Side-chain replacements in a minibinder against a bacterial DUF1579 domain-containing protein

Target, a DUF1579 domain-containing protein: MKYLTILVLILLTSIAYSAEESIQTPPCSGEEYNQFDFWVGEWEVFNPEGQKVGENKVEKILGGCSVQENWVGESGNIGHSFNIYDRTTASWHQTWVDNSGTLLKLNGALSHRSMILQGVTKGPKGPVLNQITWTPKEDGTVKQLWEVSVNKGGTWVTVFDGTYKKKQIEGE

Starting binder: MFSEDEIKRLLRKLVFGGDPDALVELVEEYSIEDVVEFLRKFMGMSKKNAKEFVEFFMELIEDDDDDDDD

Modelled complex:
Amino acid sequence: MKYLTILVLILLTSIAYSAEESIQTPPCSGEEYNQFDFWVGEWEVFNPEGQKVGENKVEKILGGCSVQENWVGESGNIGHSFNIYDRTTASWHQTWVDNSGTLLKLNGALSHRSMILQGVTKGPKGPVLNQITWTPKEDGTVKQLWEVSVNKGGTWVTVFDGTYKKKQIEGE
Amino acid sequence: MFSEDEIKRLLRKLVFGGDPDALVELVEEYSIEDVVEFLRKFMGMSKKNAKEFVEFFMELIEDDDDDDDD
């Protein structure tokens, strides 16, 4: 019965090996999942004229696998996004939705110090290219620049230029 | 004259759709300066960025039927 004893030993080692592996590695543990952490926080957002244009609560969620944005604009626009490092493409993805029915899908990566995400929206005259760049500053602020092109990247125009400043905690 | 909701709808068609006909509709009822102020109020743009945005789309409208350089 030599072969039966060997088979049982192999099965036992396979089971133990599988169980050990599933316990040891938390999901989303690579350093890439932290690349957007500079955006995490509760923010007041200002345009270049120093006018407050909204607030943004940005949270690390799902055990560190995702970053969620919760925007409330001074004009009454409200939107959310989910952001994830997609290990299958080695890049970041954002899906934005809002109370005007907008769907915006962006993909990109950290480049130098900035997160750069790009996506296409459809228009009657052809595709609209969107680029959004988040740049952390040494003073703890974050710059967000949103640009669009309607001529396939030939020229770009700014849609939004905002500075994120940490919201002051009430009661301090 | 458009309601606030219709102005917002046209501004979003312009921004996300790249639809210059939305700008044409706005400038039929409003001055350029009024449209700049709508972008400031409803899109949070600075005056500088809003002016440049409107100029960009106005040039696209003109270039469809026109050879003029600036």

Every structure and binding outcome described here was predicted by computation rather than measured.

1. The prediction for R40→D, in the binder's third helix, was much weaker binding. Arginine had formed a salt bridge with target E49, whereas the aspartate design could not be placed reliably on the target. Trading an attraction for two neighbouring negative charges was a likely cause. The starting binder remained the current lead.

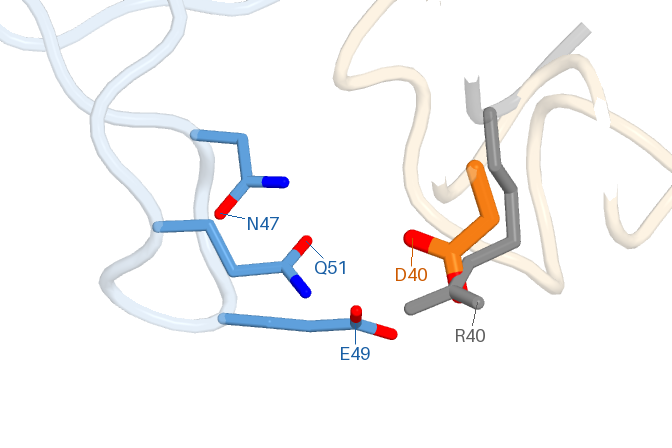
Binder R40→D, with the old side chain in gray, the new one in orange and target N47, E49 and Q51 in blue. These views use one predicted model apiece and draw its polar contacts as dashes; some don't hold up in repeat predictions, and the text doesn't count them.

2. In terms of predicted binding, E52→K in the fourth helix made the binder inferior to the current lead. Glutamate and lysine both only grazed target V157, so the contacts did not explain the cost of reversing this charge.

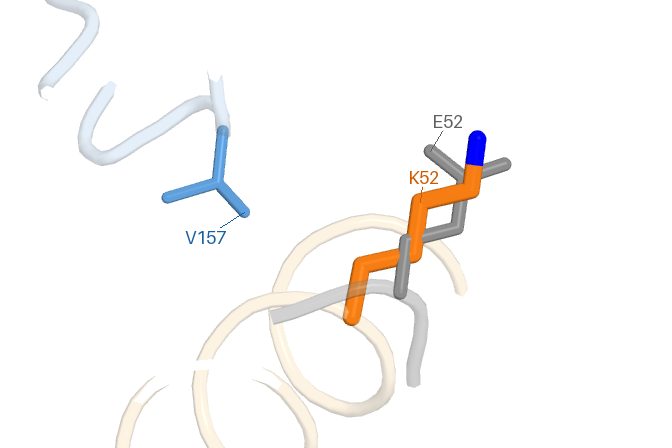
Binder E52→K beside target V157.

3. Next came F16→L, in the binder's first helix. It helped modelled binding, and this design became the current lead. Like phenylalanine, leucine rested against target T102 and W146 and made a backbone hydrogen bond to target T121. The smaller, more flexible hydrophobic side chain may have fitted more comfortably, although the unchanged contacts could not establish why.

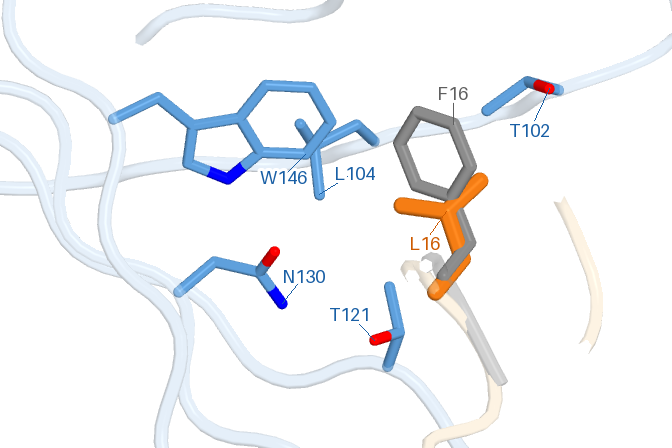
Binder F16→L among target T102, L104, T121, N130 and W146.

4. Put simply, L16→T made the binder stick far less tightly in the prediction. Threonine kept the backbone hydrogen bond to target T121 but lost leucine's packing against target T102 and W146. Binder V15 also lost its hold on W146, and a new salt bridge from binder D21 to target K125 did not compensate. Threonine was probably too short and polar for this site.

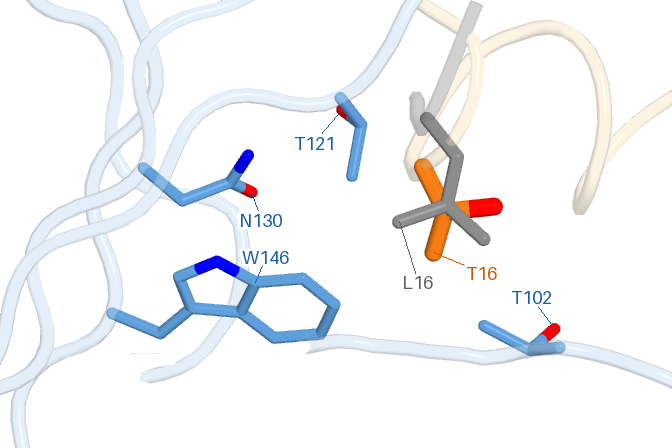
Binder L16→T with target T102, T121, N130 and W146.

5. L16→H + G18→I was expected to weaken binding greatly. In the current lead, L16 lay against target T102 and W146, while loop residue G18 skimmed target K125, V128 and V150. With both replaced, no dependable binding arrangement emerged. Either the polar histidine or the bulkier, less flexible loop residue could have been responsible.

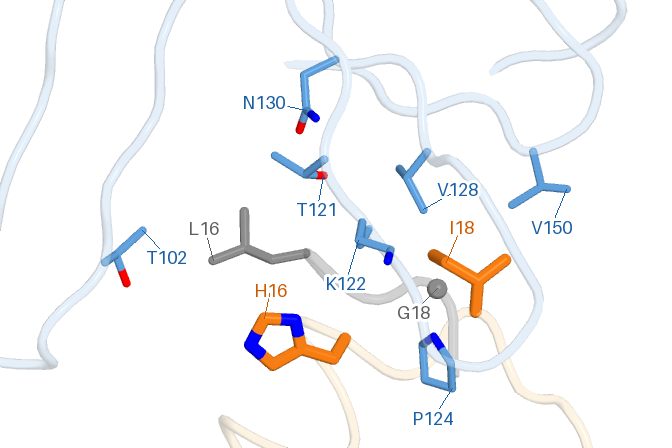
Binder L16→H + G18→I with target residues including T102, T121, V128 and V150.

6. For computed binding, G17→Y in the first helix left the binder on par with the current lead, and it was not kept. Glycine had made only glancing contact around target K122, G123, P124 and V128. Tyrosine also reached target T102 and T121, but just as lightly. Elsewhere, binder F56 gained packing with target T155 while binder V15 lost it with target W146, possibly an even trade.

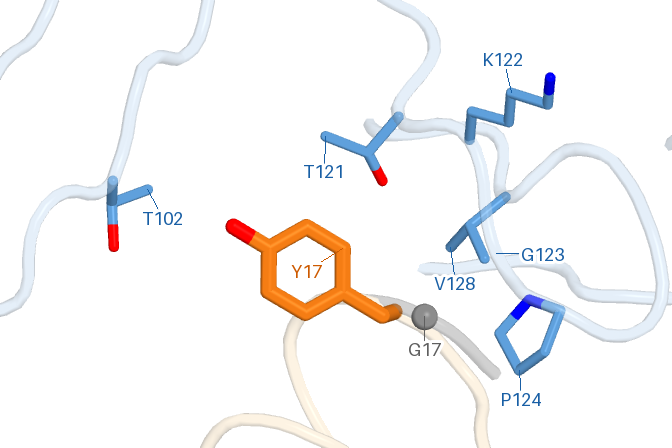
Binder G17→Y near target T102, T121, K122, G123, P124 and V128.

7. The next design carried K41→T in the binder's third helix. It hurt predicted binding. Both side chains merely brushed target S75, and binder D64 even gained a salt bridge with target K125, so the contacts left the decline unexplained.

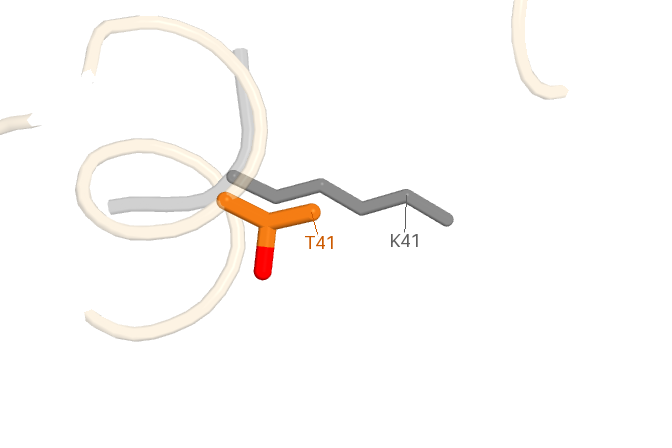
Binder K41→T, with no target residue close enough to be drawn.

8. In short, R12→K in the first helix was predicted to leave the binder sticking about as before. Arginine had leaned against target S100, whereas lysine formed a hydrogen bond with target T102. The positive charge was preserved, and one contact may have stood in for the other. The current lead kept R12.

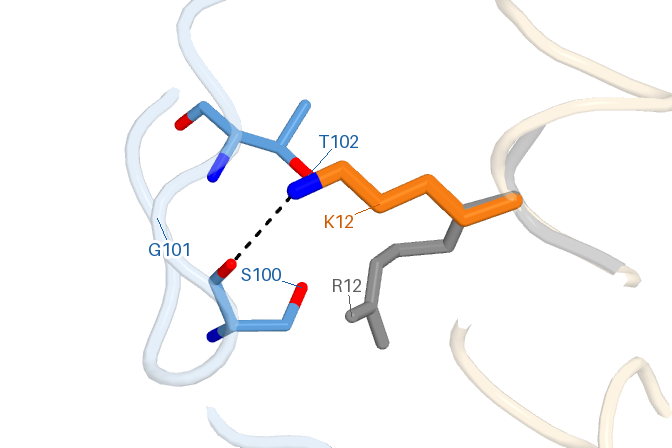
Binder R12→K beside target S100, G101 and T102.

9. The estimate for N49→H + F53→L, both in the binder's fourth helix, was essentially unchanged binding. Histidine retained asparagine's packing with target T158 and added target D161. Leucine retained phenylalanine's contact with target V159 but gave up target V157, and binder V15 lost its packing with target W146. Gains and losses may have cancelled, and neither replacement was carried forward.

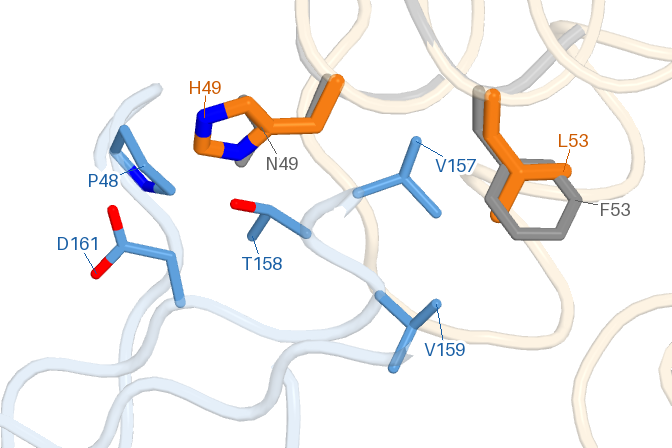
Binder N49→H + F53→L with target P48, V157, T158, V159 and D161.

10. In modelled affinity, L16→V made the binder far inferior to the current lead. Valine only grazed target T102, T121, V128 and W146, without leucine's packing or backbone hydrogen bond. Binder K47 also lost its backbone hydrogen bond to target E49. Because valine resembles threonine in shape but is nonpolar, the two designs together suggested that hydrophobicity alone was insufficient: position 16 seemed to need more reach than a short, β-branched side chain offered.

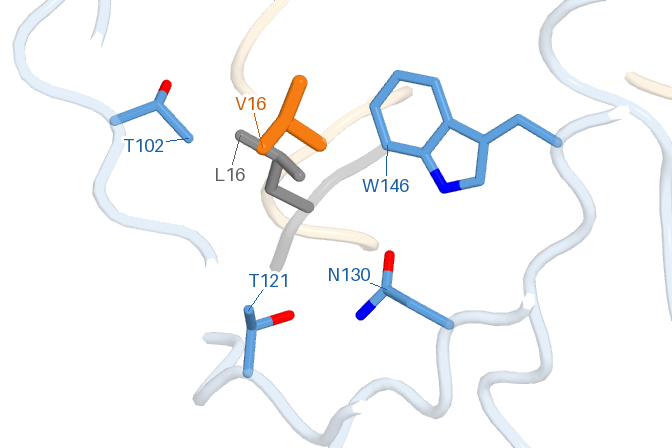
Binder L16→V among target T102, T121, N130 and W146.

11. Then came R40→F, in the binder's third helix. It hurt computed binding severely. Phenylalanine settled against target Q51, but the salt bridge to target E49 disappeared, as did binder S46's packing with E49. A salt bridge gained between binder D64 and target K125 did not make up the difference. As with aspartate, the result suggested that this site preferred a positive partner for E49.

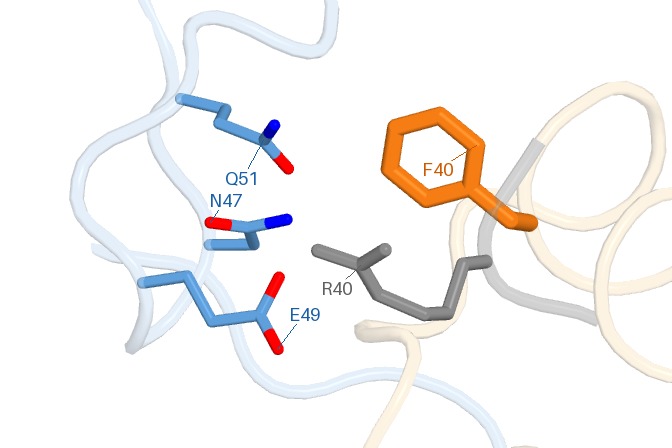
Binder R40→F near target N47, E49 and Q51.

12. Simply stated, R12→H was predicted to make the binder stick less tightly. Histidine exchanged arginine's packing against target S100 for a hydrogen bond to target T102. Lysine had made the same exchange without penalty, so the difference may have lain in histidine's shorter reach or usually neutral charge.

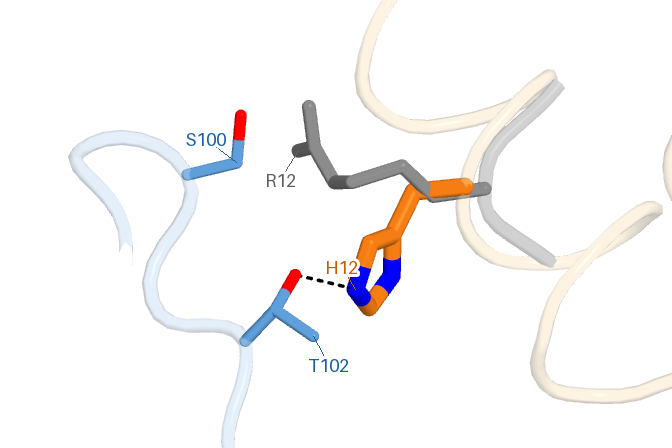
Binder R12→H beside target S100 and T102.

13. V15→I + E55→D was expected to strengthen binding, and both replacements entered the current lead. In the binder's first helix, isoleucine nestled against target W146 and V159, as valine had. Position 55, in the fourth helix, had no lasting target contact with either side chain. Binder L16 gained packing with target T121, and binder D64 formed a salt bridge with target K125. Isoleucine's extra carbon plausibly filled the hydrophobic patch better, but neither replacement was tested alone.

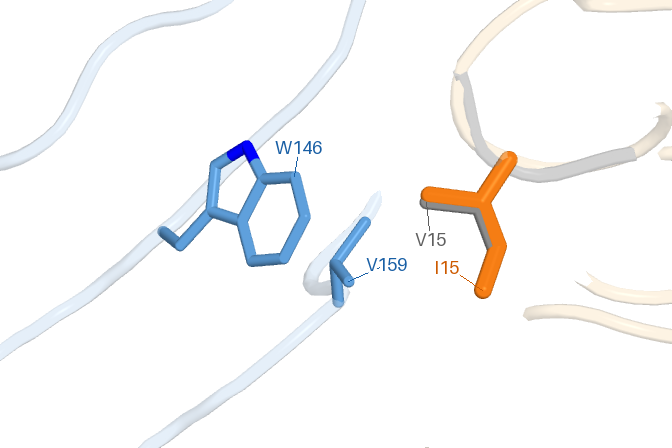
Binder V15→I with target W146 and V159.

14. As for predicted binding, M43→R in the third helix left the binder level with the current lead, which kept methionine. Methionine had lightly touched target W146, V159 and F160, and arginine skimmed only W146 and F160. Binder F53 gained packing with target V159. Such marginal contact at position 43 may explain why a charge was tolerated.

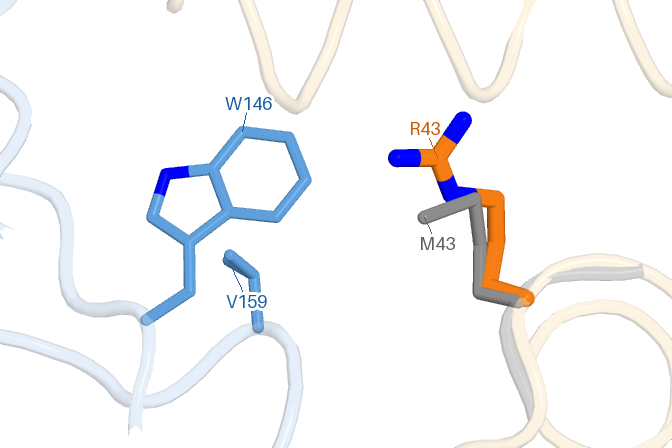
Binder M43→R near target W146 and V159.

15. The following design combined L16→F + R40→A. The pair hurt modelled binding. Phenylalanine preserved leucine's contacts with target T102, T121 and W146, but alanine lost the salt bridge to target E49 and found no stable partner. Binder G44 lost its backbone hydrogen bond to target N47, while binder R12 gained a hydrogen bond to target S100. Earlier designs had favored both L16 and R40, so either replacement could have contributed.

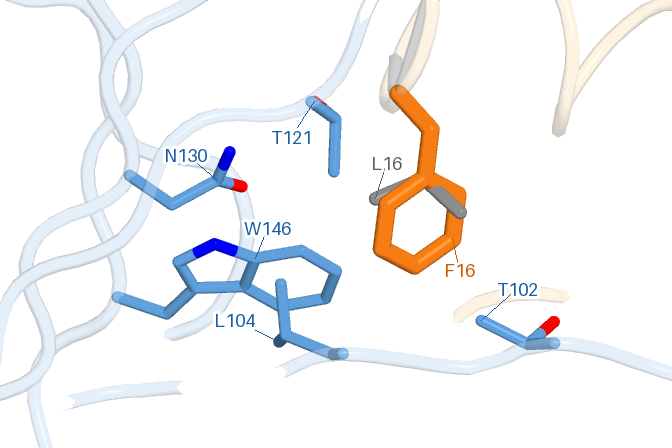
Binder L16→F among target T102, L104, T121, N130 and W146.

16. Put plainly, E25→K in the second helix left the binder's predicted grip much as before. Neither glutamate nor lysine engaged the target consistently, which probably explained the indifference to charge. The replacement was not retained.

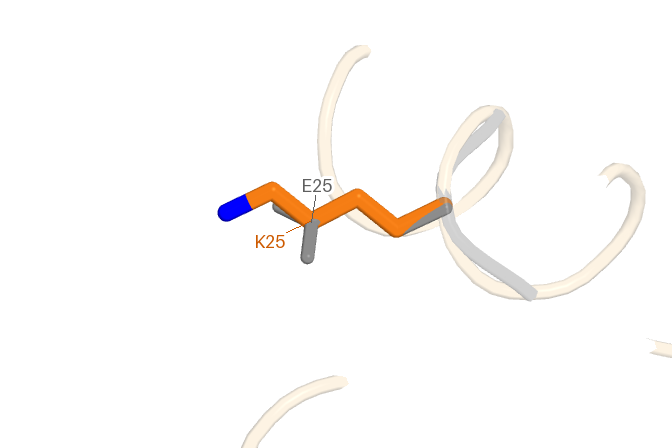
Binder E25→K, with no target residue near enough to appear.

17. The prediction for G18→A + F57→M was roughly unchanged binding, so the current lead stood. In the binder's loop, alanine brushed target V128 and V150 as glycine had. In the fourth helix, methionine lost phenylalanine's packing with target V150 and made no persistent contact. Binder F53 gained packing with target V159, perhaps offsetting that loss.

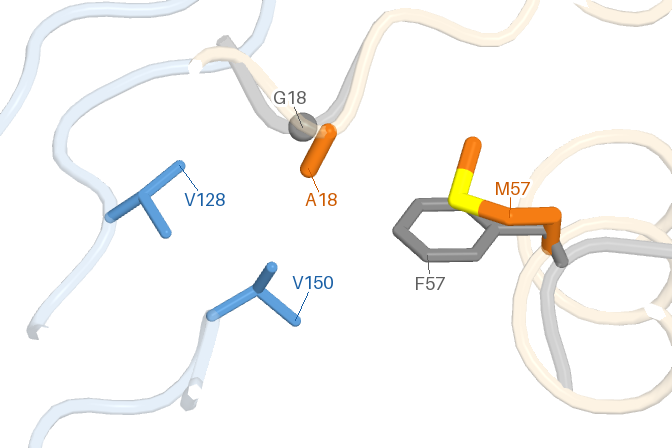
Binder G18→A + F57→M beside target V128 and V150.

The best design overall was design 13, carrying V15→I + F16→L + E55→D relative to the start. It was predicted to bind far better than the starting binder, with a confidently modelled interface.

Final binder: MFSEDEIKRLLRKLILGGDPDALVELVEEYSIEDVVEFLRKFMGMSKKNAKEFVDFFMELIEDDDDDDDD

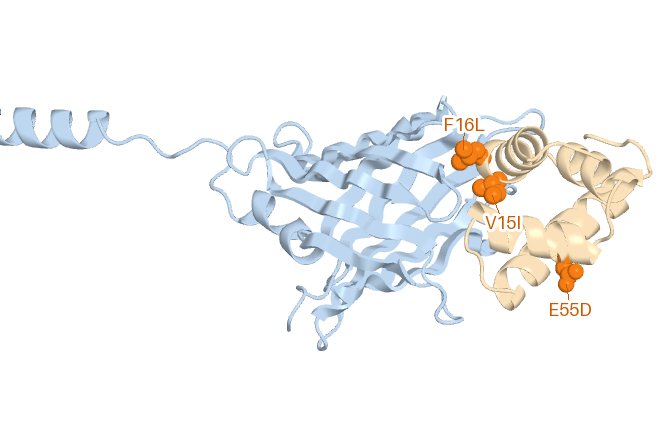
The whole final complex, with the target in pale blue, the binder in pale orange and the replaced side chains I15, L16 and D55 as orange spheres.

The predictions favored a binder with aliphatic side chains at positions 15 and 16, both meeting target W146. Leucine was the best residue tried at 16, where it also packed against target T102 and T121 and made a backbone hydrogen bond to T121. Isoleucine at 15 spanned target W146 and V159, though its benefit was not separated from E55→D. Around this patch, the predictions favored arginine at binder position 40, paired with target E49, and a long, positive side chain at 12, near target S100 and T102.

In the final model, binder F53, F56 and F57 covered the hydrophobic surface at target V150 and V157, binder D64 paired with target K125, and binder F42 and G44 made backbone hydrogen bonds to target S75 and N47, respectively. Positions 53 and 57 tolerated other hydrophobic residues in the combinations tried. The choices to avoid, according to the predictions, were short β-branched residues at binder position 16, H16 together with I18, aspartate or phenylalanine at 40, and histidine at 12. Keeping binder K41 and E52 was also favored, despite how little they touched the target.